Designing a minibinder for the copper chaperone PCu(A)C

The target is the copper chaperone PCu(A)C from Betaproteobacteria: MNLGSVACALLLGAAASAWAGSGDVLANNPWLRESVPGQDTASLQMNLTSIRPARLVAVSSPLSAAVKIQRLYPERGKVKAREVDSLRLPKRYTVVFGDKDFALMLVGLKKQLNAGDRVPVSLTVEFSDKRTLKLDIEAEVKPLDLSYKHYRGREVQDHR

The starting minibinder is: HDDDEEEDDDEREVENLVREMLRNPDNPRRVIRIARKFYQKLRKSGDFYELQFLQIRFVPLYKLFKRKREQ

Predicted starting complex, target first:
């Protein structure tokens, strides 16, 4: 009884505004890591699916000077990023941003991102018939991950 | 050779910036200026995952900065 009420309220309250404006396009789980002072870039993590063939042609946020659409590629043992003007969204295929092949990079952050903040992001999607959809979402800012294995010894030393 | 040498110089510069930030944690303008140079450099020449990885390296500094601000 209580679990059902809480689950319904949380799901309805939290999710509806970001996803309700996207009948043909779903932006799922948009989030950013908390930033440190002076950090001026942030990688937007997000899954994007279009049920029709489309292209992501623009991304913007009022909290940054720009958002770059990037393809990731391996080069000489590193993973590099190259900015592209648009990115294909194949029919019913989920495009994952922030890992492996693609990234959305906020550049020129206007303020520090604190855990619990909501960052407005606007996506512009163009379909094969040349019509566009502007989708407004909010990315959740999550705490920095402090439980990383290769820094475990350093974390203890830093607190001394 | 040149790529390896440039990467070593970039790594040393990052370490120096972090060390400089830790020396004067009470000056937030200086911390912001140093971190901005650091992240701008990483966008130009770094590995994509290093932007996120180096944020993890700065967590001890971030905790120190927040603690001093609250006092």

All structures and binding outcomes here are computational predictions, and none has been measured.

Arg36 lies in the binder's second helix, with no contacts assignable because the starting design has no reliable pose. Is R36Q one to keep, cut, or shrug at? Shrug; predicted binding is flat. Removing the charge leaves the pose unresolved, and the start remains the working design.

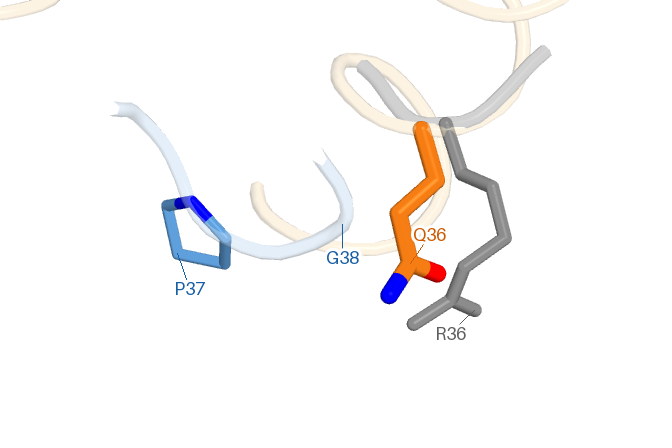
R36Q near target Pro37 and Gly38, with the old side chain gray, the new one orange and target residues blue. Only one of the repeated predictions is pictured each time, with dashes for its possible hydrogen bonds; the text follows the consensus of the predictions, so the two can differ.

R43N shortens and neutralizes another arginine on that helix, its partners also unknown. What is the expected effect on binding? Essentially none. The variant still lacks a dependable pose.

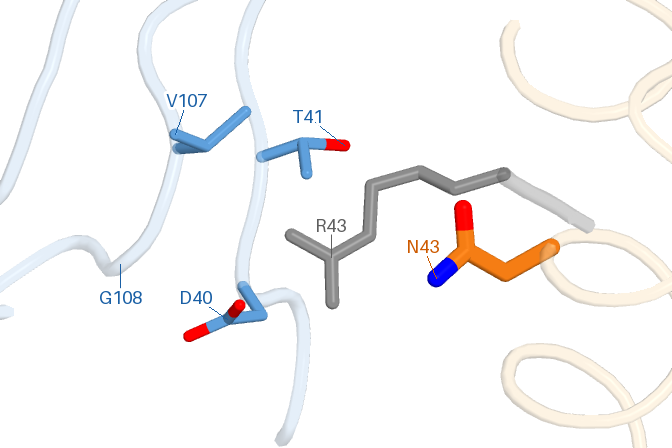
R43N with target Asp40, Thr41 and Val107.

A35S adds a hydroxyl to a small side chain in the same helix. Does this variant bind at least as well as the working design? Yes, it is predicted to roughly match it. No clear docking emerges, so Ala35 stays.

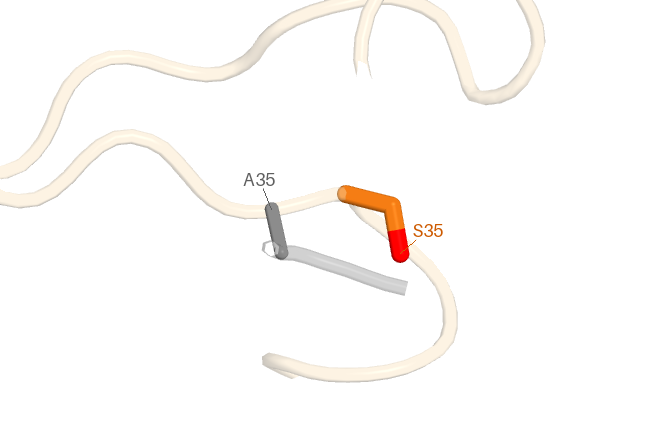
A35S, with no target residue close enough to draw.

Y39E trades an aromatic ring in the second helix for an acid. How does that affect the favorability of binding? It goes down in the model. Neither pose is trustworthy, so contacts cannot explain the decline.

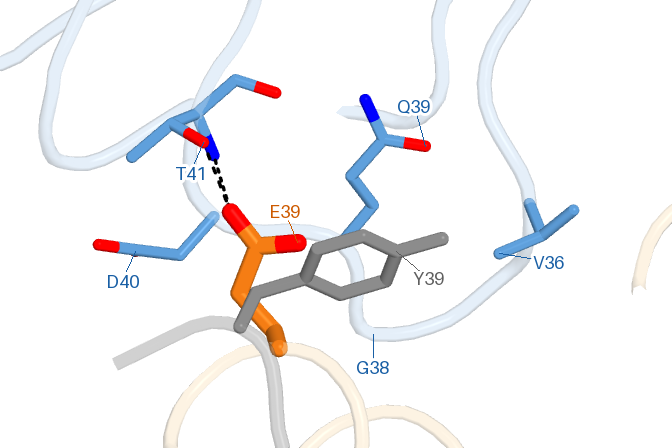
Y39E with target Val36, Gly38, Gln39 and Asp40.

I56L moves a side-chain branch in the third helix. Tighter or looser binding? Neither, by prediction. The pose stays uncertain, and the starting design stands.

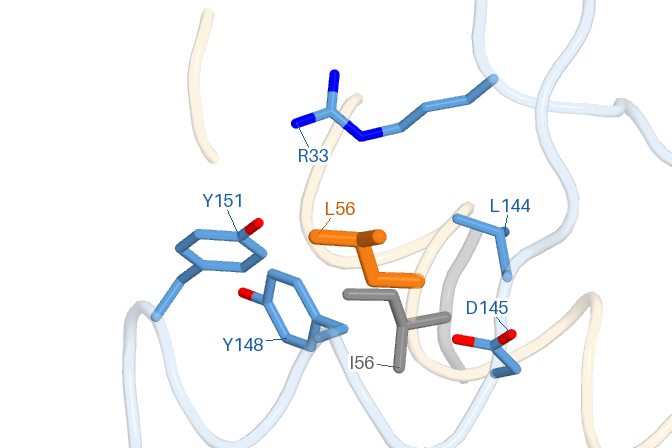
I56L with target Arg33, Leu144 and Tyr151.

D3E/F48Y/P60R changes one residue in the first helix and two in the third, none with known contacts. Does it damage binding? It doesn't; predicted binding improves greatly, and this becomes the working design.

A defined pose appears. Binder Tyr48 rests against target Leu72, Ala103 and Met105, hydrogen-bonds to target Ser43, and pairs its backbone with target Val79. Binder Arg60 only grazes the target around Leu146, and Glu3 has no lasting partner. The tyrosine suits a greasy patch with a polar edge, and removing proline may steady the helix, but no mutation can be credited alone.

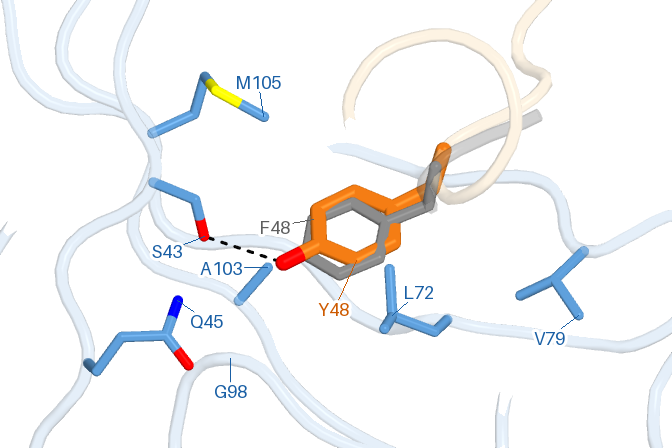
F48Y with target Ser43, Leu72, Val79, Ala103 and Met105.

Binder Lys63, in the third helix, lies against target Leu146 and forms a salt bridge with target Glu34. What is the call on K63R? Indifferent; computed binding is level. Arginine makes the same contacts, suggesting that either long, positive side chain serves. Lysine stays.

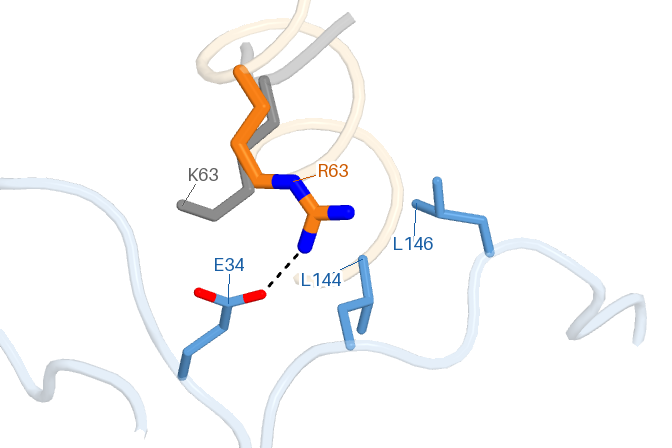
K63R with target Glu34, Leu144 and Leu146.

R43K/D47N/Y49L alters three contacts. Binder Arg43 touches target Thr41 near the like-charged Lys68, the binder's loop residue Asp47 touches target Lys78, and binder Tyr49 meets target Val79 and hydrogen-bonds to the Lys100 backbone. What should happen to binding? It is expected to diminish sharply. The pose dissolves. Removing an acid beside a target lysine may contribute, though the causes cannot be separated.

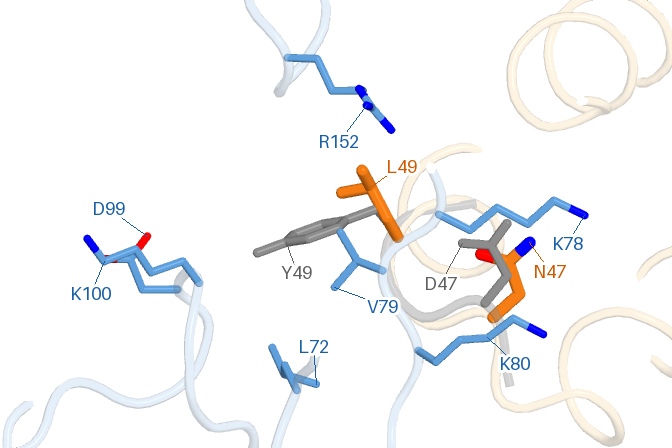
Y49L and D47N with target Lys78, Val79, Lys80 and Lys100.

Y49M/E50Y/Q52N replaces that same tyrosine and two third-helix neighbors: Glu50, salt-bridged to target Arg152, and Gln52, which brushes target Arg33, Ser43 and Met105. Does it equal the working design? Yes, it is predicted to do about as well, and it is not adopted. Binder Met49 retains the Val79 contact and Tyr50 loses the salt bridge, while Asn52 and Tyr48 gain hydrogen bonds to target Asp99. Gains and losses may cancel.

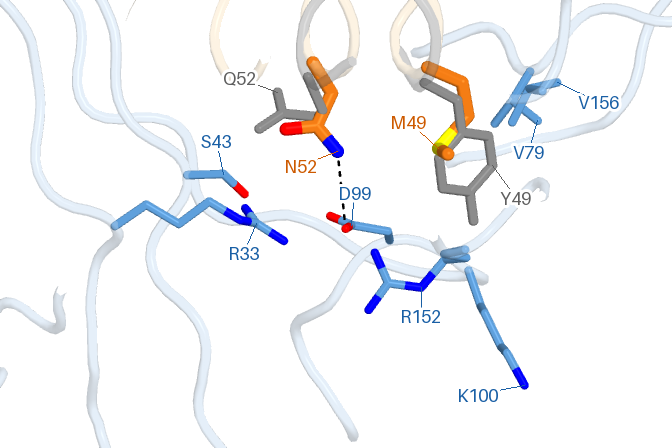
Y49M and Q52N with target Arg33, Val79, Asp99 and Lys100.

Binder Val59, in the third helix, nestles against target Glu34, Ser35, Val36 and Leu144. What does V59A do to the favorability of binding? It falls in the prediction. Alanine scarcely reaches the target, and binder Ile56 loses its contact with target Leu144. Although binder Arg60 picks up contacts nearby, valine's bulk is probably needed to fill this spot.

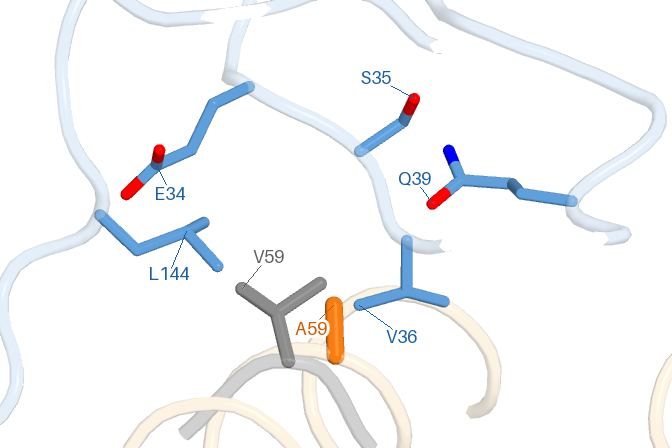
V59A with target Glu34, Ser35, Val36 and Leu144.

Y49S removes the ring that meets target Val79, along with its hydrogen bond to the Lys100 backbone. Tighter or looser? Tighter, as modelled, making this the working design. Binder Ser49 still touches Val79 and now hydrogen-bonds to its backbone, including a link between the two main chains. Salt bridges also form from binder Glu7 to target Lys78 and from binder Arg43 to target Glu83. A small polar residue probably lets the third helix settle against this strand.

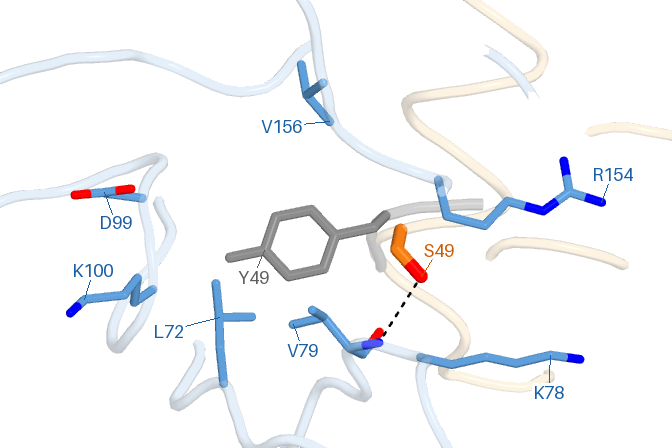
Y49S with target Lys78, Val79 and Lys100.

E7Y/R57F/R60M makes three charged residues neutral. Binder Glu7 pairs with target Lys78, Arg57 leans on target Tyr151, and Arg60 touches target Leu146 and hydrogen-bonds to Tyr151. Is binding harmed? It is; predicted binding suffers badly, and no reliable pose remains. The added hydrophobic surface may not compensate for the lost polar links, but no single mutation is isolated.

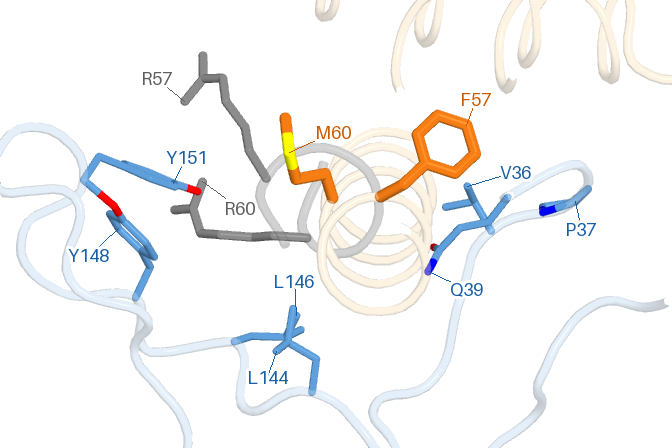
R60M and R57F with target Leu144, Leu146, Tyr148 and Tyr151.

Binder Ser49 holds the backbone of target Val79 through hydrogen bonds. Keep S49I, cut it, or neither? Cut; computed binding is far worse. Isoleucine touches Val79 but loses both hydrogen bonds, and binder Arg43 leaves target Glu83 and Val107 for Asp40. The branched side chain likely obstructs the close approach that serine permits.

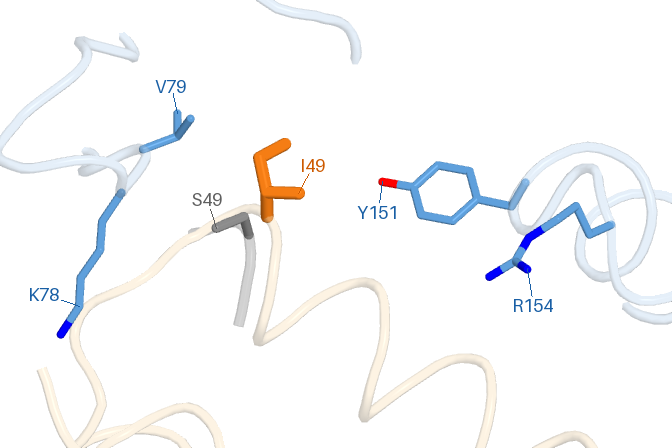
S49I with target Lys78, Val79 and Tyr151.

D8V/E50L/K63P involves binder Asp8, salt-bridged to target Arg152; Glu50, currently without a steady partner; and Lys63, which meets target Glu34 and Leu146. In short, what is the expected effect? Much weaker binding. The pose is no longer dependable. Two salt-bridging residues are gone and proline may disrupt the third helix, so several causes are plausible.

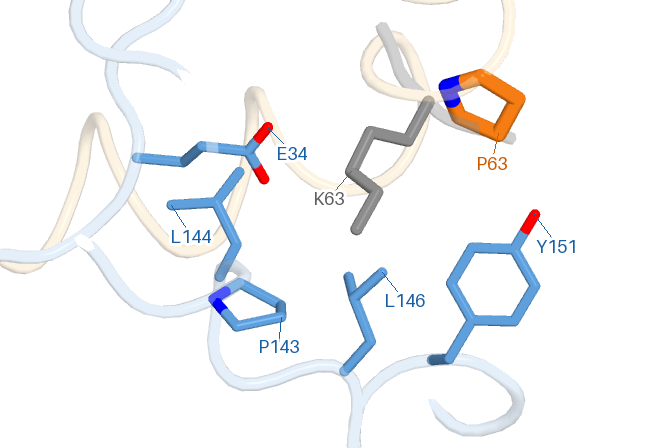
K63P with target Glu34, Leu144 and Leu146.

Binder Gln40, in the second helix, rests against target Asp40. Does Q40K hold its own against the working design? Yes, the predictions are about even, and glutamine is retained. Despite the opposite charges, lysine forms no stable contact, and binder Arg43 loses target Thr41 and Glu83. A nearby acid does not guarantee a salt bridge.

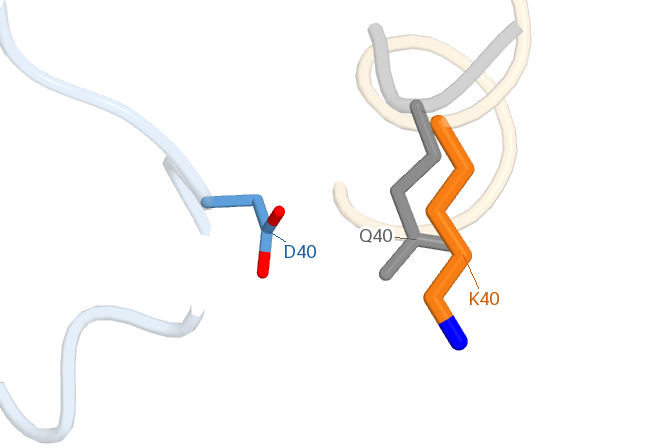
Q40K with target Asp40.

Binder Ile32, also in the second helix, covers target Pro37 and Gly38. Does binding become more or less favorable with I32A? Less, according to the model. Alanine only skims this loop, and the salt bridges to target Lys78 and Glu83 disappear. Binder Val31 moves onto Pro37, but apparently cannot replace the larger side chain.

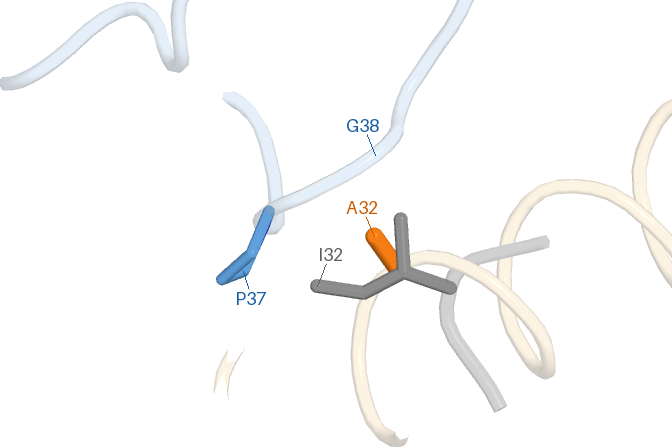
I32A with target Pro37 and Gly38.

R43G/R60I/K63Y removes three positive charges. Binder Arg43 contacts target Thr41, Val107 and Glu83; Arg60 contacts target Leu146 and Tyr151; and Lys63 contacts target Glu34 and Leu146. Tighter or looser? Looser, by prediction. Binder Gly43 has no steady contact and Ile60 makes only glancing ones, while Tyr63 keeps its packing and hydrogen-bonds to target Gln112. Losing the salt bridges to both target glutamates may contribute.

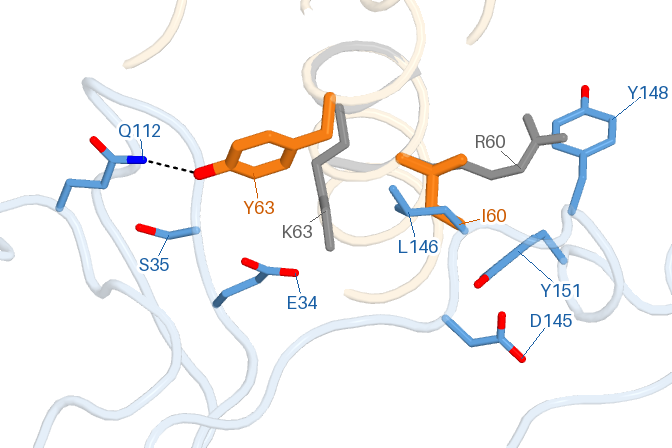
R60I and K63Y with target Glu34, Gln112, Leu146 and Tyr151.

Binder Tyr39 has no consistent contact with the target. Does removing its hydroxyl with Y39F hurt binding? It doesn't; predicted binding improves greatly, and the variant becomes the working design. Binder Phe39 just brushes target Gly38, and binder Ile56 gains a contact with target His150. These small changes do not explain so large a gain. Together with the Y39E result, it suggests that this position prefers a nonpolar side chain, perhaps for packing within the binder.

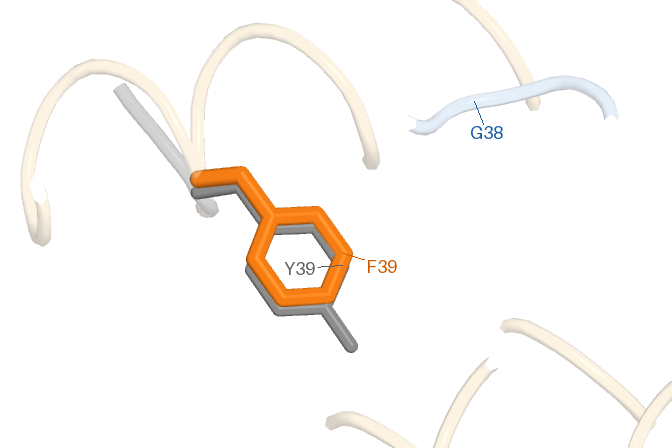
Y39F with target Gly38.

F39S/R43I/S49M replaces the binder's ring beside target Gly38, its arginine paired with target Glu83, and its serine bonded to target Val79. Keep, cut, or indifferent? Cut; modelled binding worsens. Binder Ser39 has no stable contact, Ile43 retains only target Thr41, and Met49 touches Val79 without the hydrogen bonds. New links to target Lys80 and Gln39 apparently fail to offset these combined losses.

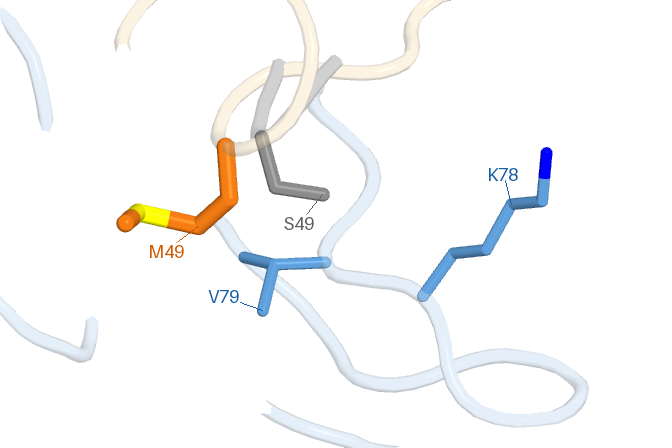
S49M with target Lys78 and Val79.

The best design carries D3E/Y39F/F48Y/Y49S/P60R, and it has a confident modelled interface and far better predicted binding than the start: HDEDEEEDDDEREVENLVREMLRNPDNPRRVIRIARKFFQKLRKSGDYSELQFLQIRFVRLYKLFKRKREQ

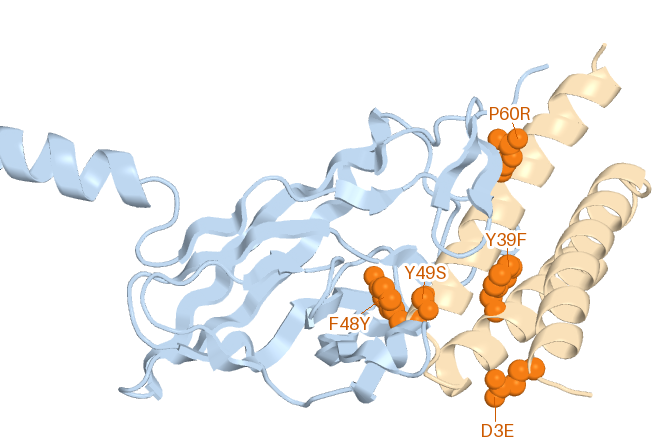
The final complex, with the target pale blue, the binder pale orange and side chains that differ from the start as orange spheres.

The predictions favor a close fit against the target strand containing Val79. Binder Tyr48 covers target Leu72, Ala103 and Met105 while hydrogen-bonding to Ser43, and binder position 49 does best with a small, polar serine. Hydrophobic bulk is favored at binder Ile32, over target Pro37, and at Val59, against target Val36 and Leu144. Binder position 39 favors phenylalanine despite little direct contact.

Complementary charges surround this packing in the model. Binder Glu7, Glu11, Asp47 and Glu50 meet target Lys78 or Arg152, while binder Arg36, Arg43, Arg60 and Lys63 pair with target Asp40, Glu83, Asp158 and Glu34, respectively. Evidence for these charges is less direct, coming largely from the pose and from combined mutations. The predictions argue against alanine at binder positions 32 or 59, isoleucine at 49, an acid at 39, and replacing several charged interface residues with nonpolar ones at once.